# Mutating an antibody Fv against azurin

The target is azurin from Methylobacillus flagellatus: ASNCEVNVSAGDSMAFNTRSIDIPKSCKEFTVNFAHTGTASKAGMGHNWVLARSADVNDLAKAGVEAGIDKNFIPPNDPRVLAYTPLVGGGEKTSVTFKPSILKDGESYSFYCSFAFHSFMMRGTVKLVD

The starting Fv, numbered sequentially along each chain, is: VH: QVQLQESGPGLVKPSETLSLTCTVSGFSVSNHFLHWVRQAPGKGLEWLGVILGGRIAIYNTPFTSRLTISVDTSKNQFSLKLSSVTAADTAVYYCARDLGLQILHWGQGTLVTVSS VL: EIVLTQSPDFQSVTPKEKVTITCRASQSFKYYLHWYQQKPDQSPKLLIKHVKTLESGIPSRFSGSGSGTDFTLTINSLEAEDAATYYCQQALEITGTFGQGTKLEIK

A model of the two together, with the target as the first chain:
């Protein structure tokens, strides 16, 4: 693993294992490896990792409820969704790779779980660092 | 097998607190969205509130000052307390489990009568 | 707050008849309308999820349709066991709401 990769997890207590992710500006690509460490099913306690501007999270979460579980609770083709993993259930793993160049200095970015209503408790910050 | 069962006093006096417990099996109370719904005799279903993953409770607006939903993970139970009851609170009370934003699993319901 | 208004409140029906029940929402939404069946002295049972998807074990004579503010539950060729009260529910907002119910009785 490199500085351009991070392991993130969430389990049945509906919480990410971290509240922040630092992304080195030197990374041409950055990978988030996401694991559901619980035992609950995707339908009952599914989790994912979604990247967006912090100001967009609440509207995206609401639109995600409308999109439904078959769309990973993510509005399809919404440009405010900067990167995402599919939903996973207990014991499952997934990943996403994106280019940090999509993030701009001076803007605030967040990660969150899009499963309906989880973003009330499940969100954190993403920062570009030197 | 997933099961939910309501229990508590069938009769509560006005102005007192209605207290119900839902005992569940086949899943953990801390792992799901769990609802309370009631139905007055001859009337429709009334959503009372939900507890999310055993941590955050959200209540229907008319009940925010009187209703508490909580969990007891050691007994695998979640509970409803409704304070300052009146005859208008007479109803069958259901506990229920959400799966993917549908209320899929319901308890059998328990009638609570509010009467002097 | 989303308000759901069902129509009719009550209907006497004949076996083998096609029955249609409507649910009108006070706000437009796409997916988060579900239908529940409640037989006398029983708990509600999920019948149709996401407007039109039958829950596992539900007979194919039930169907759902609609979008925006107008949604419909249809029973093709009613059976006597379908005498029950039917509720629509929205889950677009976390506070979920039910329609007032439609009671079907066999003539």
């Amino acid at each position: 693993a490199s500085n351009c990769e991070v392991n993130v997890s969430a389990g049945d207590s509906m919480a990410f294992n971290t509240r922040s992710i630092d992304i080195p500006k030197s990374c041409k690509e950055f990978t988030v490896n996401f694991a559901h460490t619980g035992t609950a099913s995707k339908a009952g306690m599914g989790h994912n990792w979604v990247l967006a501007r912090s100001a967009d999270v609440n509207d995206l979460a609401k639109a995600g409820v409308e999109a439904g579980i078959d769309k990973n609770f993510i509005p399809p083709n919404d440009p405010r969704v900067l990167a995402y993993t599919p939903l996973v259930g207990g014991g499952e793993k997934t990943s996403v790779t994106f280019k940090p160049s999509i993030l701009k200095d001076g803007e605030s970015y967040s990660f969150y779980c899009s499963f309906a209503f989880h973003s009330f408790m499940m969100r954190g910050t993403v920062k570009l660092v030197d | 097998q997933v099961q939910l069962q309501e229990s508590g006093p069938g009769l509560v006096k006005p102005s007192e607190t209605l207290s119900l417990t839902c005992t569940v099996s086949g899943f953990s109370v801390s792992n799901h969205f769990l609802h309370w719904v009631r139905q007055a005799p001859g009337k429709g279903l009334e959503w009372l509130g939900v507890i999310l993953g055993g941590r955050i409770a959200i209540y229907n607006t008319p009940f925010t000052s009187r209703l508490t939903i909580s969990v007891d993970t050691s007994k695998n139970q979640f509970s409803l307390k409704l304070s300052s009851v009146t005859a208008a609170d007479t109803a069958v009370y259901y506990c229920a489990r959400d799966l993917g934003l549908q209320i899929l699993h319901w308890g059998q319901g328990t009638l609570v009568t509010v009467s002097s | 707050e989303i308000v759901l208004t069902q129509s009719p409140d009550f209907q006497s029906v004949t076996p083998k008849e096609k029955v249609t029940i409507t649910c009108r929402a006070s706000q437009s939404f796409k997916y988060y309308l579900h239908w529940y069946q409640q037989k006398p002295d029983q708990s509600p049972k999920l019948l149709i999820k996401h407007v039109k998807t039958l829950e596992s074990g539900i007979p194919s004579r039930f169907s759902g349709s609609g979008s925006g503010t107008d949604f419909t539950l249809t029973i093709n060729s009613l059976e006597a066991e379908d005498a029950a009260t039917y509720y629509c529910q929205q889950a677009l907002e976390i506070t979920g709401t039910f329609g007032q119910g439609t009671k079907l009785e066999i003539k």

All structures and effects on binding described here come from computational prediction, not from laboratory measurement.

## Candidate 1: light Y32->L

Applied to the starting Fv, light Y32->L is predicted to benefit binding. In CDR-L1, the tyrosine rests against target V65 and G68. Leucine keeps the valine contact and touches target E66 in place of G68, while heavy F33 loses contact with target M14. A compact aliphatic side chain may fit beside the helical valine more easily than a broad aromatic ring. This candidate becomes the reference, the design on which further mutations are made and judged.

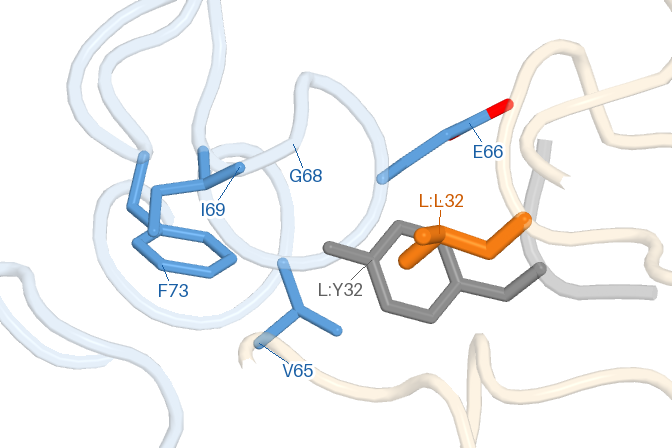
Light Y32->L near target V65, E66 and G68, with the old side chain in gray, the new one in orange and target residues in blue. In every panel, a dashed line is a polar contact in that particular model; the description keeps to bonds found in a majority of the models.

## Candidate 2: heavy L34->W

With heavy L34->W, predicted target engagement is comparable to that of the reference. Neither leucine nor tryptophan makes a lasting contact with azurin from this CDR-H1 position. The Fv adopts a different pose, but the larger side chain adds nothing directly to the interface. The reference keeps leucine.

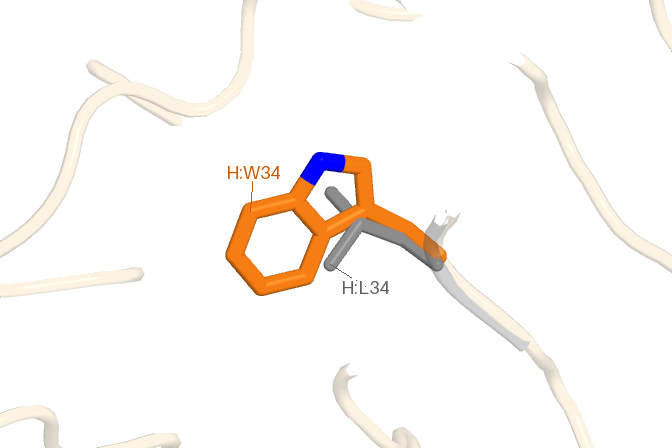
Heavy L34->W, with the old binder laid onto the new pose and no target residue close enough to draw.

## Candidate 3: heavy R55->D

Computed against the reference, heavy R55->D is strongly negative for binding. This CDR-H2 arginine forms a hydrogen bond to the backbone of target S13 and lies against target M14 and M121. Aspartate holds no stable contact, and the pose changes. Its short, acidic side chain probably replaces neither the hydrogen bond donors at the tip of arginine nor the long stem that suits neighboring methionines. Arginine stays.

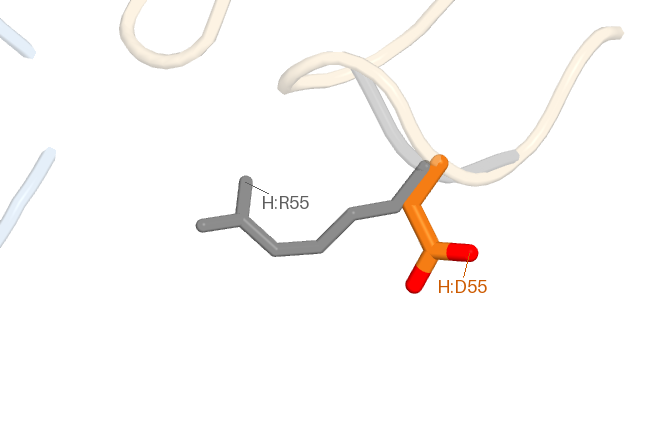
Heavy R55->D, with the old binder superimposed on the new pose and no target residue within drawing range.

## Candidate 4: heavy H32->Y

On the modelled evidence, heavy H32->Y is a loss for binding. Histidine in CDR-H1 touches target G44, and tyrosine keeps that contact while adding a hydrogen bond to the backbone of target S41. Elsewhere, heavy L52 meets target F117 as heavy L101 leaves it, and light Y31 parts from target A67. Accommodating the larger ring may cost more across the interface than the new bond returns. The mutation is not kept.

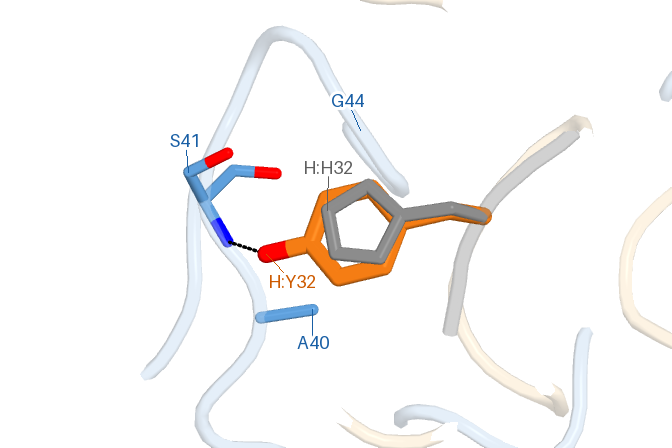
Heavy H32->Y beside target A40, S41 and G44.

## Candidate 5: heavy R55->T

In this binder, heavy R55->T is predicted to be detrimental to binding. The hydrogen bond to target S13 and the contacts with target M14 and M121 disappear, and the Fv sits differently. Threonine carries no negative charge, so the acidity of aspartate cannot be the whole difficulty at this position. Both replacements are probably too short to reach the target. The reference is unchanged.

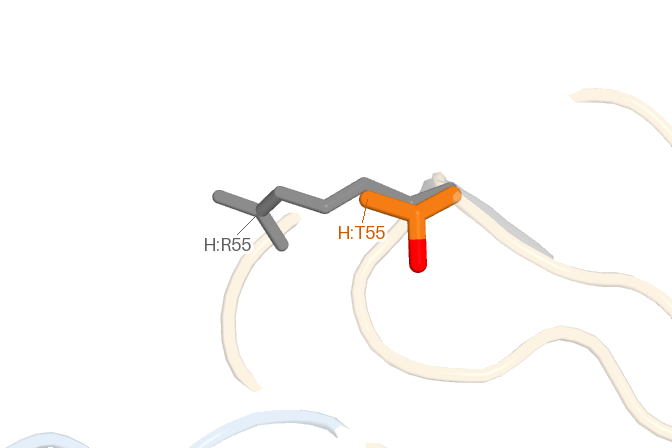
Heavy R55->T, with the old binder overlaid on the new pose and no target residue near enough to show.

## Candidate 6: light Y31->K

Light Y31->K reduces predicted target engagement relative to the reference. The CDR-L1 tyrosine lies against target E66 and A67, whereas lysine finds no steady partner, even though its charge complements the glutamate. The pose shifts, with heavy N31 moving from target D12 and A40 to S13, and heavy F33 from target H118 to M14. Nonpolar contact appears more useful here than a flexible positive charge. Tyrosine is retained.

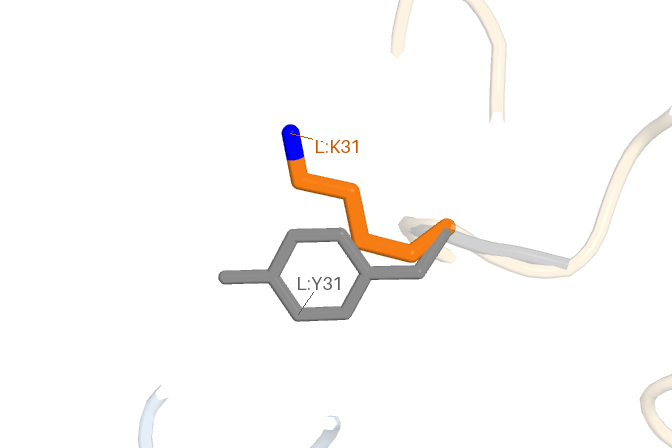
Light Y31->K, with the old binder laid onto the new pose and no target residue close enough to draw.

## Candidate 7: light Y31->I

The computed outcome for light Y31->I is flat for binding. Isoleucine gives up target A67 but stays against target E66. Light K30 also gains contact with that glutamate, light E93 forms a salt bridge with target K62, and light I94 reaches target F120. An aromatic ring thus seems dispensable at this position, although the added contacts bring no net advantage. The reference stays as it is.

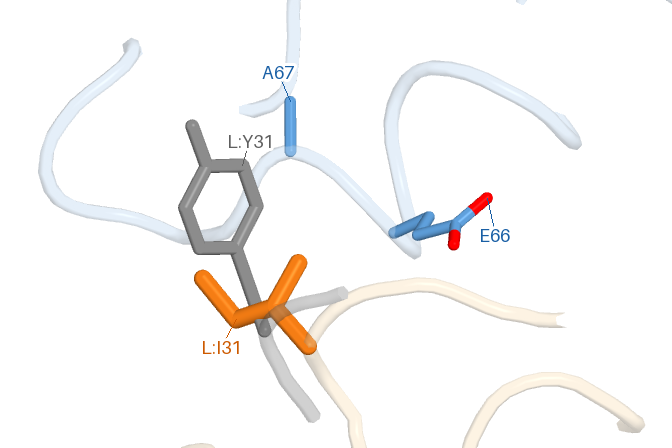
Light Y31->I next to target E66 and A67.

## Candidate 8: heavy R55->H

As modelled, heavy R55->H is a large loss for binding. The prediction no longer settles on a reliable arrangement of the complex, so no contacts can be assigned to histidine. Shorter than arginine and mostly uncharged, it plausibly cannot bond to the backbone of target S13 while also lying against target M14 and M121. The mutation is set aside.

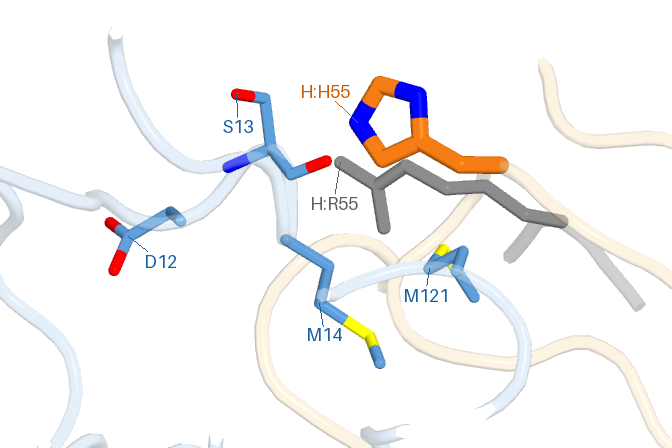
Heavy R55->H with target D12, S13, M14 and M121.

## Candidate 9: light K30->R

Applied to the reference, light K30->R is predicted to be neutral for binding. This CDR-L1 residue bonds to target E66 through its own backbone, and arginine keeps that hydrogen bond while adding close contact and a salt bridge. Light Y31 gains hydrogen bonds to the backbone of target A67 and G68. However, heavy N31, F33 and R55 lose their respective contacts with target D12, F117 and M121. Gains on one chain may offset losses on the other, and lysine stays.

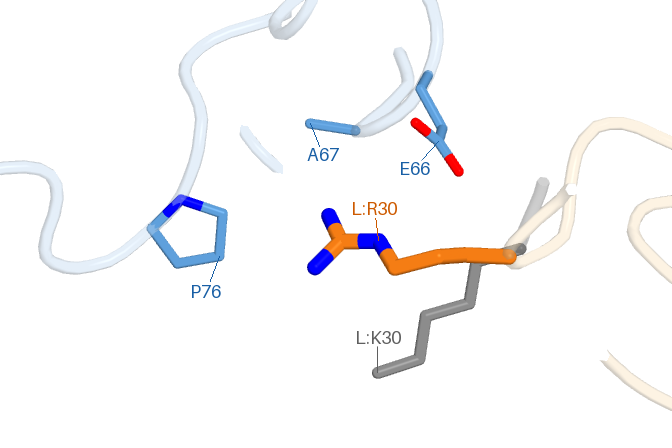
Light K30->R near target E66, A67 and P76.

## Candidate 10: heavy I56->L

Heavy I56->L slightly improves predicted target engagement. Isoleucine in CDR-H2 touches only target M121, while leucine also reaches target F120. Heavy I58 joins it at that ring, light K30 closes against target E66, and light Y31 bonds to the same glutamate's backbone. The two isomers have similar size and hydrophobicity, so the small gain probably reflects shape, with leucine branching farther from the main chain. This candidate becomes the reference, carrying light L32 and heavy L56.

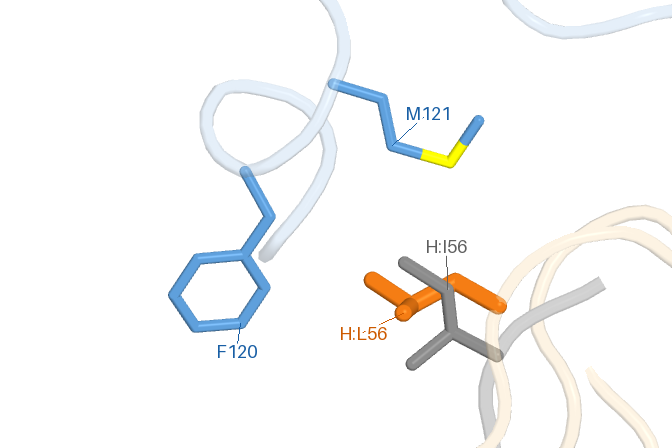
Heavy I56->L beside target F120 and M121.

## Candidate 11: heavy H32->Y

Computed against the updated reference, heavy H32->Y is strongly negative for binding. Histidine now only grazes target G44 and M45, and tyrosine makes firmer contact with the glycine. Yet heavy L56 loses target M121, heavy I58 loses target F120, and light Y31 loses its hydrogen bond to the target E66 backbone. As in candidate 4, a local gain seems to come at the expense of contacts elsewhere. Histidine is retained.

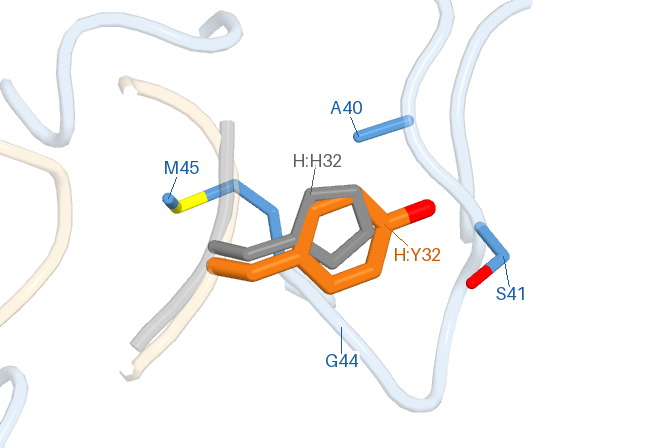
Heavy H32->Y among target A40, S41, G44 and M45.

## Candidate 12: heavy R55->F

By prediction, heavy R55->F amounts to a large loss for binding. In the reference, arginine bonds to the backbone of target S13 and leans on target M121. With phenylalanine, the Fv cannot be placed on azurin with confidence. An aromatic ring can suit methionine but cannot supply that hydrogen bond, which suggests that nonpolar bulk alone is insufficient here. The reference keeps arginine.

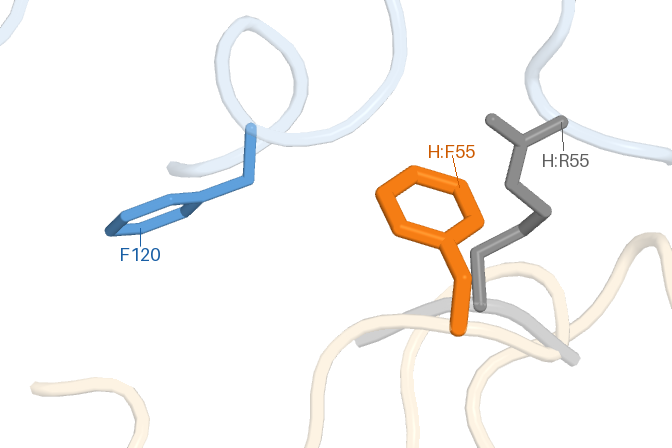
Heavy R55->F with target F120, the old binder superimposed on the new pose.

## Candidate 13: heavy L99->F

In this Fv, heavy L99->F is predicted to be highly detrimental to binding. Leucine in CDR-H3 sits against target A43. Phenylalanine instead meets target D12 and M45, in a different pose. The rigid ring may not fit the space that leucine occupies, in which case its new contacts reflect a displaced interface. The mutation is not carried forward.

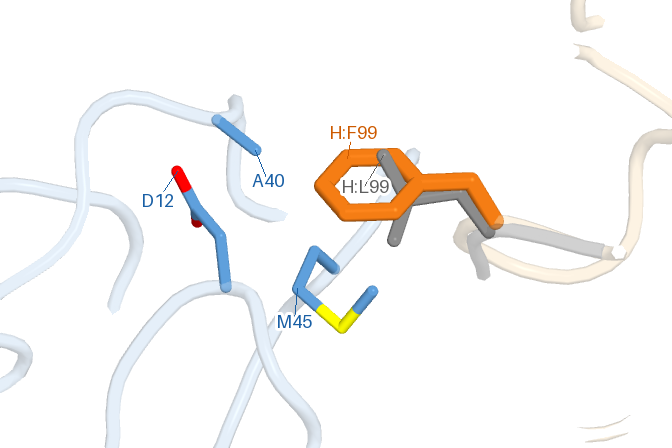
Heavy L99->F near target D12, A40 and M45, with the old binder laid onto the new pose.

## Candidate 14: light Y31->F

With light Y31->F, expected target engagement is comparable to that of the reference. Tyrosine hydrogen bonds to the backbone of target E66, A67 and G68. Phenylalanine loses those bonds but still rests on target E66 and A67. Heavy R55 gains a bond to the target D12 backbone, while heavy L56 leaves target F120 and light K30 loses its bond to target E66. As with isoleucine, nonpolar contact appears sufficient without the hydroxyl. The reference is unchanged.

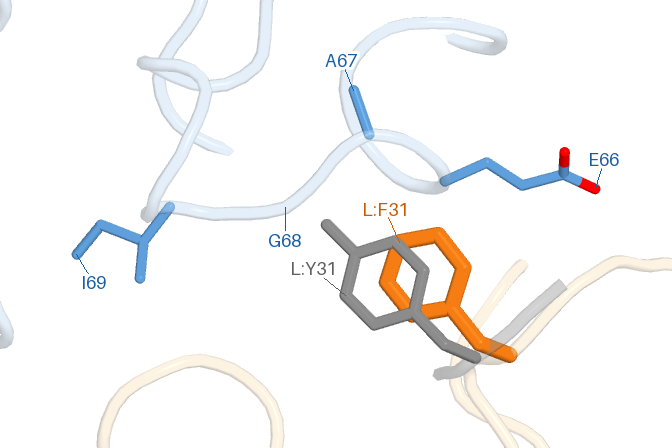
Light Y31->F alongside target E66, A67, G68 and I69.

## Candidate 15: heavy I58->A

The computed outcome for heavy I58->A is strongly negative for binding. This CDR-H2 isoleucine lies against target F120, and cutting it back to a methyl group leaves the complex without a dependable pose. The contacts of alanine are therefore unknown. A likely reading is that isoleucine helps cover the target's aromatic ring, though it may also support its own loop. Isoleucine stays.

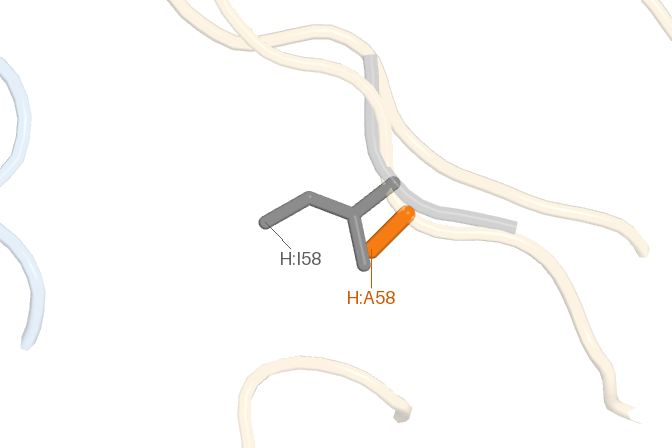
Heavy I58->A, with the old binder overlaid on the new pose and no target residue near enough to show.

## Candidate 16: light Y31->T

On the modelled evidence, light Y31->T is a large loss for binding. Threonine gives up the tyrosine's hydrogen bonds and its contact with target E66 and A67, and merely brushes target G68, I69 and F73. The pose shifts, and heavy F33 exchanges target F115 and H118 for M14 and F120. Isoleucine and phenylalanine keep contact with target E66 and are tolerated, while lysine and threonine lose it, so that contact seems to be what this position needs. Tyrosine is retained.

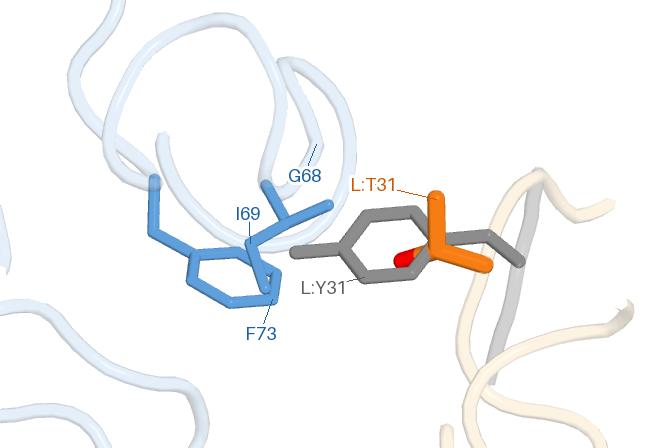
Light Y31->T near target G68, I69 and F73, with the old binder superimposed on the new pose.

## Candidate 17: heavy G53->M

Applied to the reference, heavy G53->M is predicted to be highly beneficial for binding. Glycine in CDR-H2 makes only glancing contact with target M45, whereas methionine settles against target S13, M14, M45 and M121. Heavy L52 gains target F120 and M121, heavy F33 trades target F115 and H118 for M14, and heavy N31 leaves target A40.

The flexible, nonpolar side chain probably fills space that glycine leaves empty among the target's methionines. This candidate becomes the reference, adding heavy M53 to heavy L56 and light L32.

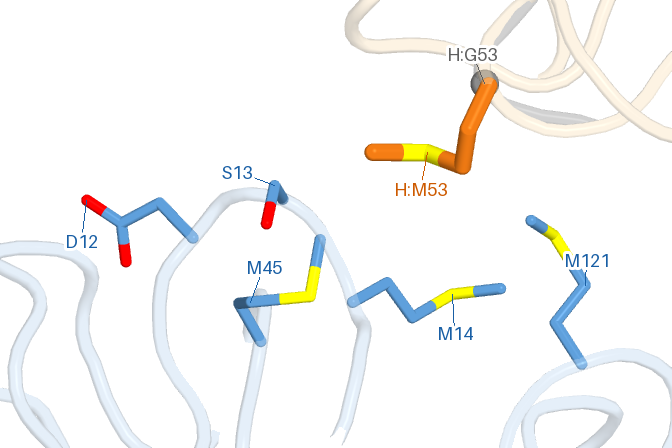
Heavy G53->M among target S13, M14, M45 and M121, with the old binder laid onto the new pose.

## Candidate 18: light I94->M

Light I94->M sharply reduces predicted target engagement. Isoleucine in CDR-L3 touches both target F117 and F120, but methionine keeps only the former. Heavy L52 separates from target F120 and M121, and heavy R55 loses its bond to the target S13 backbone. New contacts from heavy L101 to target F73, A116 and F117 apparently do not compensate. A branched side chain may brace the two rings better than a flexible one. Isoleucine stays.

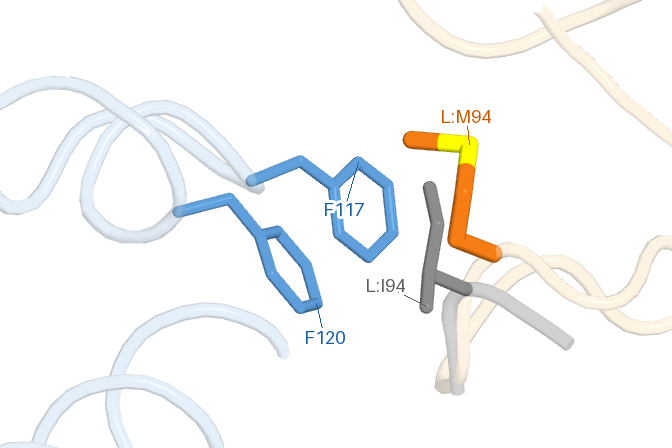
Light I94->M beside target F117 and F120.

## Candidate 19: heavy L56->I

Computed against the reference, heavy L56->I is strongly negative for binding. Isoleucine keeps target M121 but loses target F120. Although heavy L101 gains target F115 and A116, heavy F33 leaves target F117 and heavy L52 leaves target M121. Heavy R55 loses its bond to target S13 and approaches the like charge of target R19.

This reversal costs much more than the forward mutation gains in candidate 10, perhaps because a loop containing heavy M53 has less room to adjust. Leucine is retained.

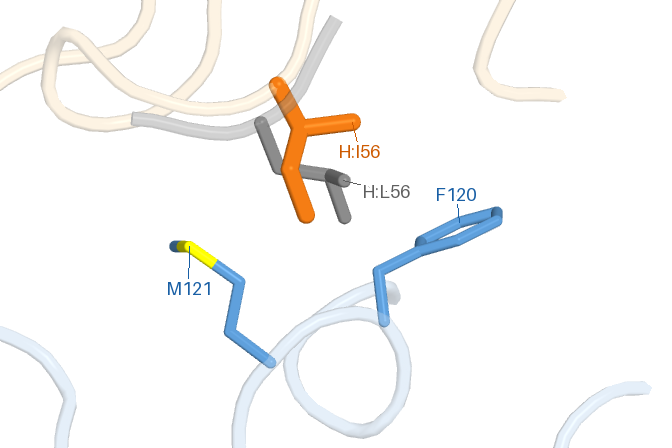
Heavy L56->I next to target F120 and M121.

## The final design

Candidate 17 ranks highest overall. It combines light Y32->L, heavy I56->L and heavy G53->M, has a confidently modelled interface, and is predicted to bind far better than the starting Fv.

Its sequence is: VH: QVQLQESGPGLVKPSETLSLTCTVSGFSVSNHFLHWVRQAPGKGLEWLGVILMGRLAIYNTPFTSRLTISVDTSKNQFSLKLSSVTAADTAVYYCARDLGLQILHWGQGTLVTVSS VL: EIVLTQSPDFQSVTPKEKVTITCRASQSFKYLLHWYQQKPDQSPKLLIKHVKTLESGIPSRFSGSGSGTDFTLTINSLEAEDAATYYCQQALEITGTFGQGTKLEIK

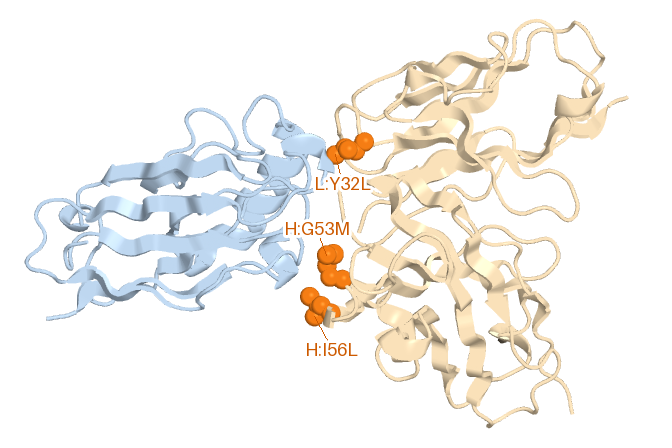
The whole final complex, with azurin in pale blue, the Fv in pale orange and the side chains that differ from the start as orange spheres.

## What azurin asks of a binder

The predictions favor close nonpolar coverage of target M14, M45, F117, F120 and M121, much of it from CDR-H2. Heavy M53 reaches among the methionines, heavy L52 and L56 span target F120 and M121, and heavy I58 adds cover at target F120. Heavy F33 and light I94 extend this surface over target F117. Shape matters as well as hydrophobicity, with leucine preferred to isoleucine at heavy 56 and isoleucine to methionine at light 94. At heavy 55, arginine is favored over every replacement tested, probably because it combines long reach with hydrogen bonding to the target backbone at S13 and M14.

Along the target helix bearing K62, V65 and E66, the predictions favor leucine at light 32 and an aromatic or sizable aliphatic side chain at light 31. Light K30, L92 and E93 complete this side of the interface, the last through a salt bridge with target K62.

The predictions disfavor trimming heavy I58 to alanine, placing lysine or threonine at light 31, and introducing tyrosine at heavy 32 or phenylalanine at heavy 99. An added hydrogen bond or salt bridge brings no predicted benefit in these candidates when coverage of the hydrophobic patch is lost in exchange.